# Minibinder mutations against elongation factor 1-beta

The target is elongation factor 1-beta from Thermoprotei.

Target sequence: MARVAVLIRVLPEDAELKPEELKNRIAEKLPQKYQIAQYQAEPIAFGLEALRMVIFMPEETEGGTEELETIIQSVPGVSQLDVLNVTRLQE

Starting binder sequence: MNAKEQLLAKIKAAMADMRQMAREHPVLNPLAVEMLREMNDLKAELSGVDASDSAGIQRVAKKRGRAQVRAFKEMERILKEDAARRNQ

Folding the sequences together gives this model.
Amino acid sequence: MARVAVLIRVLPEDAELKPEELKNRIAEKLPQKYQIAQYQAEPIAFGLEALRMVIFMPEETEGGTEELETIIQSVPGVSQLDVLNVTRLQE
Amino acid sequence: MNAKEQLLAKIKAAMADMRQMAREHPVLNPLAVEMLREMNDLKAELSGVDASDSAGIQRVAKKRGRAQVRAFKEMERILKEDAARRNQ
């Protein structure tokens, strides 16, 4: 099954909420078809860190990234989500 | 360094960052005025919180953390709009 890599930046609602904790909350809510392949803290401004993630998902998912975005936005502590890139995986 | 002193240092660092960004991008001046006012209010609130009052310190820390996220989101919006106008 062909997959895509989705590069996502997530802002916490509170700078005290660290990227690792935010990632753990997201992982708890993600259906199995969405797999967090990588994550890291990205310093941005004012001492704020964003969570940067690469998520693998099936290329033919109906609605593209809409479901993924809705789920992540629903996670407690998520303020904003930006899909930065979608790249077809070479498998 | 105790938790109160650490939080004060974070507030001051955020203020310095905002001042620097406004120097580099004058379009941010209204945001900087608003953010610096908020941070000064938090400094004043923190001054009234005893160093042993962990809950009070965390309350101020949460207010700071939320204010910083709001400021970043607004800064990003302003800079995006400014960049778009400059490229027309």
């Amino acid at each position: 099954m062909a997959r895509v890599a989705v590069l996502i930046r997530v802002l916490p609602e509170d700078a005290e909420l660290k990227p690792e904790e935010l990632k753990n909350r997201i992982a708890e809510k993600l259906p199995q078809k969405y797999q967090i392949a990588q994550y890291q803290a990205e310093p941005i401004a004012f001492g704020l860190e964003a969570l940067r993630m690469v998520i693998f998902m099936p290329e033919e998912t109906e609605g593209g990234t809409e479901e993924l975005e809705t789920i992540i936005q629903s996670v407690p502590g998520v303020s904003q989500l930006d899909v930065l890139n979608v790249t077809r995986l070479q498998e | 360094m105790n938790a109160k002193e650490q939080l004060l240092a974070k507030i001051k660092a955020a203020m310095a960052d905002m001042r620097q960004m406004a120097r580099e991008h004058p379009v941010l001046n209204p945001l900087a005025v608003e953010m610096l006012r908020e941070m000064n209010d938090l400094k004043a609130e923190l001054s009234g919180v005893d160093a042993s009052d962990s809950a009070g310190i965390q309350r101020v820390a949460k207010k700071r953390g939320r204010a910083q996220v709001r400021a970043f989101k607004e800064m990003e919006r302003i800079l995006k709009e400014d960049a778009a106008r400059r490229n027309q």

Every structure and outcome described here is a model's prediction, and none is an experimental measurement.

## Helix 1 and the target's Phe46

Q: The binder's Met21, in helix 1, has no lasting contact with the target. What does M21H do?

A: The variant is predicted to bind more tightly than the start and becomes the running best. His21 rests against the target's Phe46, and its ring probably helps the neighbouring binder residues enclose that aromatic side chain.

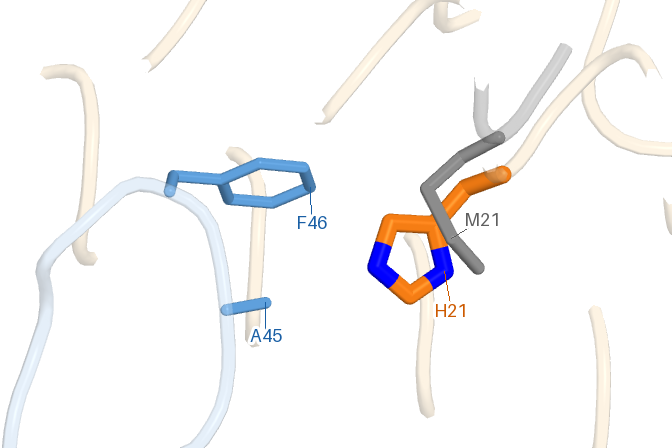
M21H is shown with the old side chain in gray, the new one in orange and the target's Ala45 and Phe46 in blue. In every panel, a dashed line is a polar contact in that particular model; the text follows the consensus of the predictions, so the two can differ.

## Helix 3 and the target's strands

Q: Lys73, in binder helix 3, lies against the target's Leu11 and Gln80 and hydrogen-bonds to its Ser79. How does K73L fare?

A: It is predicted to bind more weakly, so Lys73 stays. Leu73 still meets the target's Leu11 but loses Gln80 and Ser79. Lysine may suit this partly polar patch because it offers both a long nonpolar stem and a polar tip.

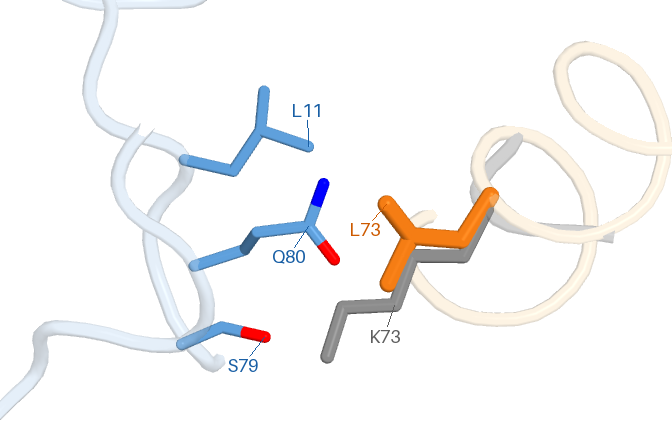
K73L is shown with the target's Leu11, Ser79 and Gln80.

Q: A turn further along, the binder's Glu76 forms a salt bridge with the target's Arg9 while sitting near its like-charged Asp82. What follows from E76G?

A: This design is predicted to bind much more weakly and is set aside. Gly76 holds no steady contact. Losing the salt bridge probably outweighs any relief from repulsion, and glycine may also loosen the helix.

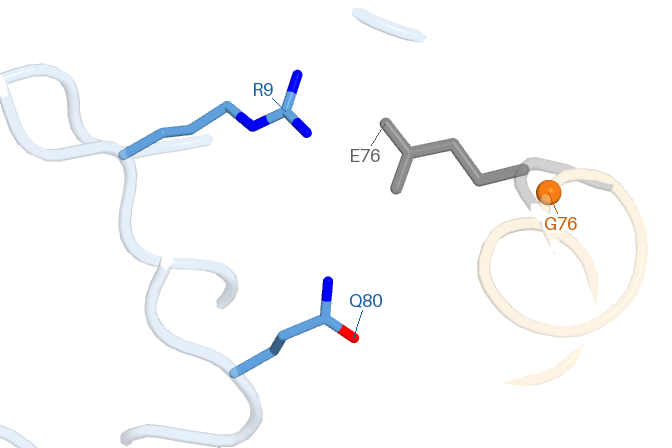
E76G appears beside the target's Arg9 and Gln80.

## Around the target's acidic loop and Phe46

Q: The binder's Lys12, in helix 1, makes no steady target contact, and its Ala61, in helix 3, only grazes the target's Glu16. What happens with K12E and A61N together?

A: With both mutations, the binder is predicted to bind more tightly, and both enter the running best. Glu12 still has no target partner, and Asn61 only brushes Glu16. Elsewhere, the binder's Lys10 gains a salt bridge to Glu16, and its Val69 settles against the target's Pro12. The mutated residues' own contacts do not explain the gain, and neither mutation can be credited alone.

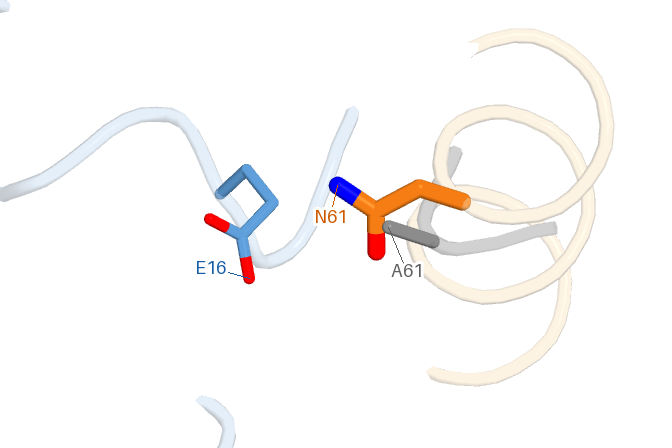
A61N is shown with the target's Glu16.

Q: Gly65, in binder helix 3, shares a backbone-to-backbone hydrogen bond with the target's Ala15. What is the effect of G65R?

A: The variant is predicted to bind far more weakly, and Gly65 remains. Arg65 keeps the backbone bond, lies along the target's Asp14, Ala15 and Glu16, and forms a salt bridge with Asp14. The binder's Val69 gains contact with Ala15, while its Arg66 stops resting on Asp14. Despite the added contacts, a large side chain may crowd a spot where the two backbones come close.

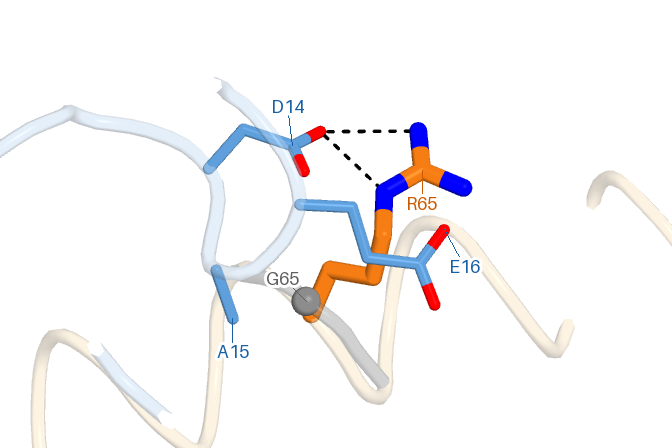
G65R is drawn with the target's Asp14, Ala15 and Glu16.

Q: The binder's Met18, in helix 1, presses against the target's Phe46, and its Asn61 lightly touches the target's Glu16. What comes of M18R with N61G?

A: Together they give a design predicted to bind much more weakly, and neither is kept. Neither new residue holds a target contact. The binder's Ala13 now meets Phe46, but its His21 and Met35 lose that contact, and its Asp17 loses a hydrogen bond to the Phe46 backbone. A charge at position 18 plausibly disrupts this largely nonpolar pocket, though the glycine may contribute.

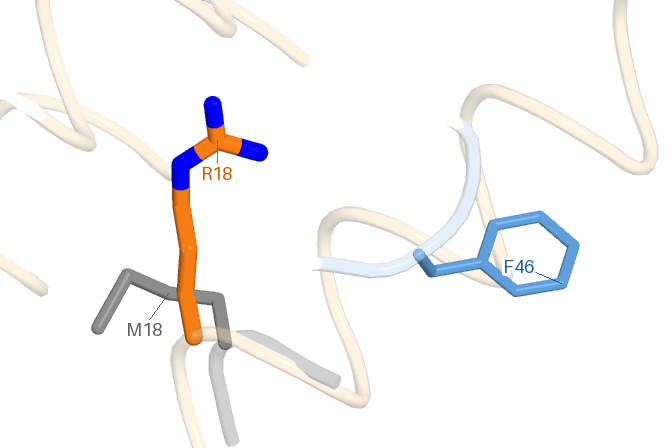
M18R appears with the target's Phe46.

Q: Arg64, in binder helix 3, lies against the target's Glu16 and forms a salt bridge with it. How does R64F compare with the running best?

A: It is predicted to bind more tightly and is carried forward. Phe64 itself only skims the target's Phe46. The binder's Asn61 gains a hydrogen bond to Glu16, its Lys10 loses the salt bridge there, and its Gln68 shifts its packing from Phe46 to the target's Ala15. The benefit may come from this rearrangement of neighbours, since the ring makes so little direct contact.

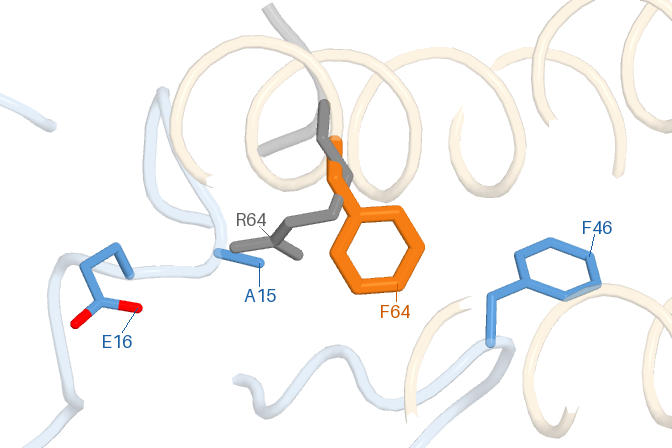
R64F is shown with the target's Ala15, Glu16 and Phe46.

Q: The binder's Asn61 now hydrogen-bonds to the target's Glu16. What does N61S do?

A: Predicted binding is about the same, and the running best keeps Asn61. Ser61 also bonds to Glu16, which suggests that either small polar side chain can serve here.

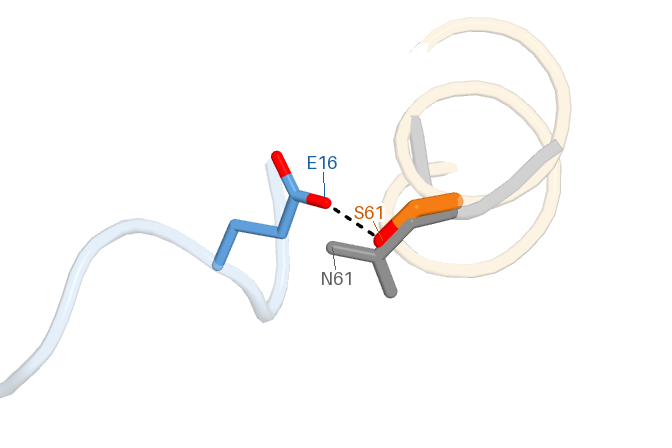
N61S is drawn beside the target's Glu16.

## Along the contact face of helix 3

Q: The binder's Val69 sits against the target's Glu13, Asp14 and Leu48, and its Lys73 against the target's Leu11 and Gln80. What results from V69T with K73L?

A: The double mutant is predicted to bind far more weakly and is dropped. Thr69 keeps Glu13 and hydrogen-bonds to the backbone of the target's Pro12 and Ala15, but loses Asp14 and Leu48. Leu73 touches only Gln80. K73L alone costs less in an earlier design, hinting that the threonine's polar bonds poorly replace valine's packing, but no trial isolates V69T.

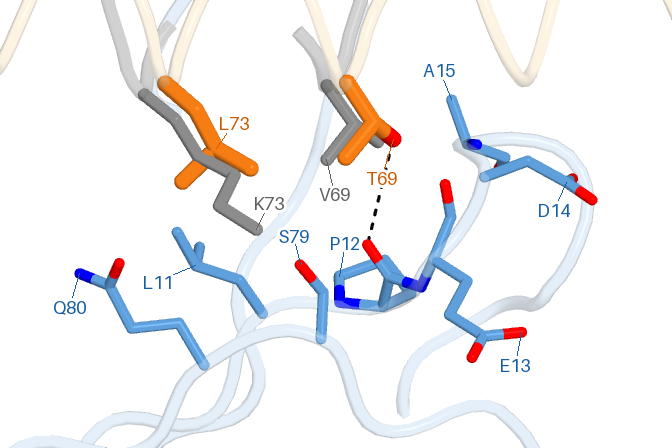
V69T and K73L are shown with the target's Leu11 through Ala15, Ser79 and Gln80.

Q: The binder's Lys62 makes only glancing contact with the target's Asp14. How does K62Y turn out?

A: The variant is predicted to bind about as tightly as the running best, which stays as it is. Tyr62 likewise just brushes Asp14, so this position seems to contribute little.

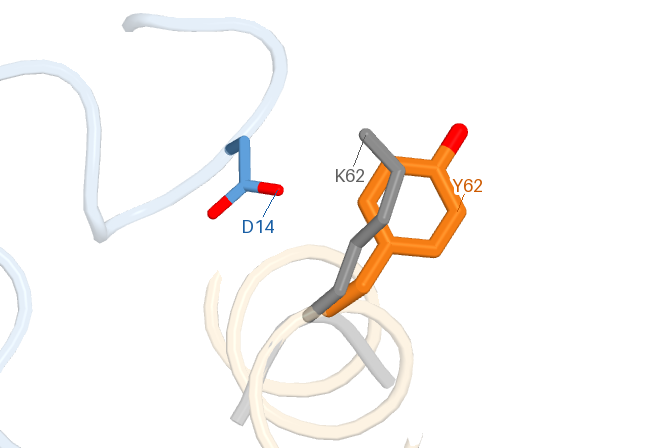
K62Y appears with the target's Asp14.

Q: The binder's Asn61 hydrogen-bonds to the target's Glu16, while its Phe72 nestles among the target's Arg9, Leu11, Ile44, Ala45, Phe46 and Leu48. What happens with N61S and F72H?

A: This pair is predicted to make the design bind more weakly and is not kept. Ser61 retains the hydrogen bond, but His72 loses Arg9 and Ala45, and the binder's Lys73 loses Leu11. Because N61S alone changes little, F72H is the likely cause. A smaller, more polar ring probably covers this mostly hydrophobic surface less well.

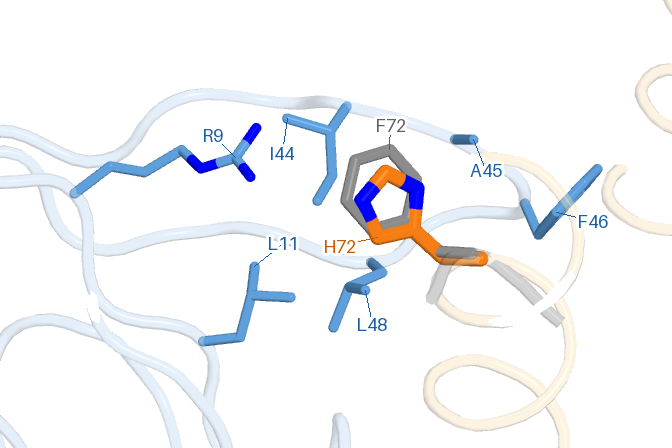
F72H is drawn among the target's Arg9, Leu11, Ile44, Ala45, Phe46 and Leu48.

Q: The binder's Arg66 rests on the target's Asp14, and its Glu76 pairs with the target's Arg9 near Asp82. What is the effect of R66E with E76L?

A: The result is predicted to bind much more weakly, leaving the running best unchanged. Glu66 puts a negative charge beside Asp14, and Leu76 only grazes the target's Arg9 and Gln80. Both the new repulsion and the lost salt bridge could hurt, and this trial cannot separate them.

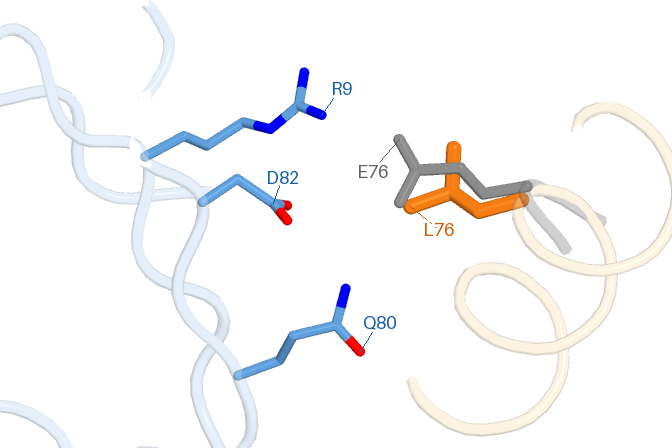
E76L is shown with the target's Arg9, Gln80 and Asp82.

Q: The binder's Gly65 meets the target through its backbone hydrogen bond with Ala15. What does G65I do?

A: With isoleucine, the binder is predicted to bind far more weakly, so glycine stays. Ile65 preserves the bond and lies against the target's Asp14, Ala15 and Glu16. A charged and a nonpolar replacement both fare badly, which points to bulk as the likely problem.

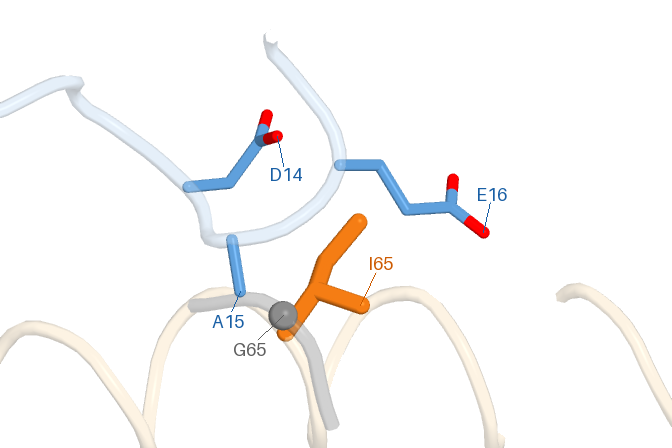
G65I appears beside the target's Asp14, Ala15 and Glu16.

Q: The binder's Phe72 covers the patch around the target's Leu11, Ile44 and Leu48, and its Glu76 bridges to the target's Arg9. How do F72D and E76Y fare together?

A: The variant is predicted to bind much more weakly and is discarded. It cannot be placed reliably on the target, so its contacts are unknown. Putting a charge on a hydrophobic patch while removing a salt bridge is a plausible explanation.

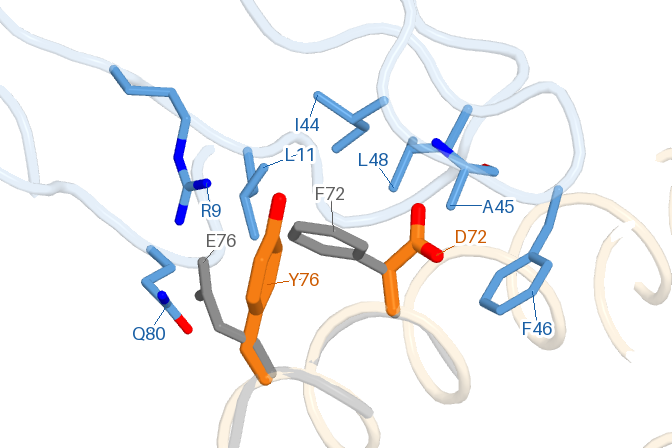
F72D and E76Y are laid onto the earlier design's pose, with the target's Arg9, Leu11, Ile44, Ala45, Phe46, Leu48 and Gln80.

Q: The binder's Glu76 carries a negative charge that pairs with the target's Arg9 and lies near its Asp82. What follows from E76N?

A: It is predicted to bind more weakly, and Glu76 is retained. Asn76 has no lasting target contact. The binder's Lys73 loses the target's Gln80, while its Lys62 settles against the target's Asp14. The missing salt bridge again seems to matter. The penalty is smaller than with glycine, perhaps because asparagine leaves the helix less flexible.

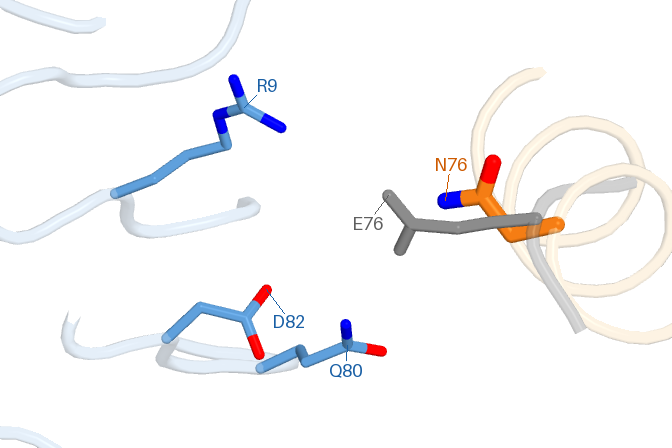
E76N is drawn with the target's Arg9, Gln80 and Asp82.

Q: Asp17, in binder helix 1, lies against the target's Phe46 and hydrogen-bonds to its backbone, while the binder's Glu76 pairs with the target's Arg9. What comes of D17I with E76D?

A: This design is predicted to bind far more weakly, and neither mutation is kept. No dependable bound arrangement emerges. Isoleucine's side chain cannot hydrogen-bond, and aspartate may be too short to reach Arg9 well, but either mutation or both could be responsible.

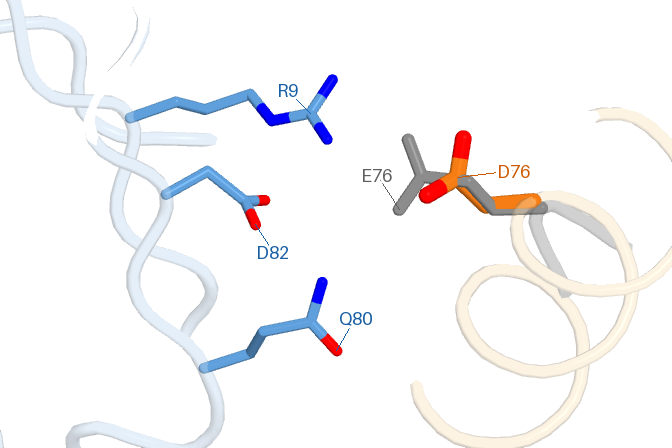
E76D is shown with the target's Arg9, Gln80 and Asp82.

## The whole interface

The best design overall carries K12E, M21H, A61N and R64F. It is predicted to bind much more tightly than the start, with a confidently modelled interface.

Final binder sequence: MNAKEQLLAKIEAAMADMRQHAREHPVLNPLAVEMLREMNDLKAELSGVDASDSAGIQRVNKKFGRAQVRAFKEMERILKEDAARRNQ

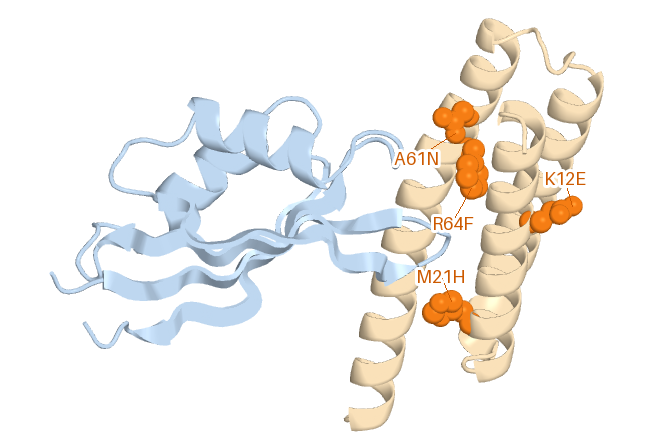
The final complex is shown with the target in pale blue, the binder in pale orange and the side chains that differ from the start as orange spheres.

The predictions favor a binder that encloses the target's Phe46 with all three helices. Binder residues Ala14, Met18, Met35, Ala71 and Met75 supply a nonpolar lining, His21 adds a ring, and Asp17 and Gln68 hydrogen-bond to the Phe46 backbone. Nearby, the favored binder has a large hydrophobic ring at 72, valine at 69, lysine at 73 and glutamate at 76 to pair with the target's Arg9.

Along the target's acidic loop, the predictions favor glycine at binder position 65 and phenylalanine over arginine at 64. They accept asparagine or serine at 61, and lysine or tyrosine at 62. They disfavor bulk at 65, a polar residue at 72 and loss of the salt bridge at 76. On the less certain evidence of paired mutations, they also argue against a charge at 18, a nonpolar residue at 17, threonine at 69 and an acid at 66 beside the target's Asp14.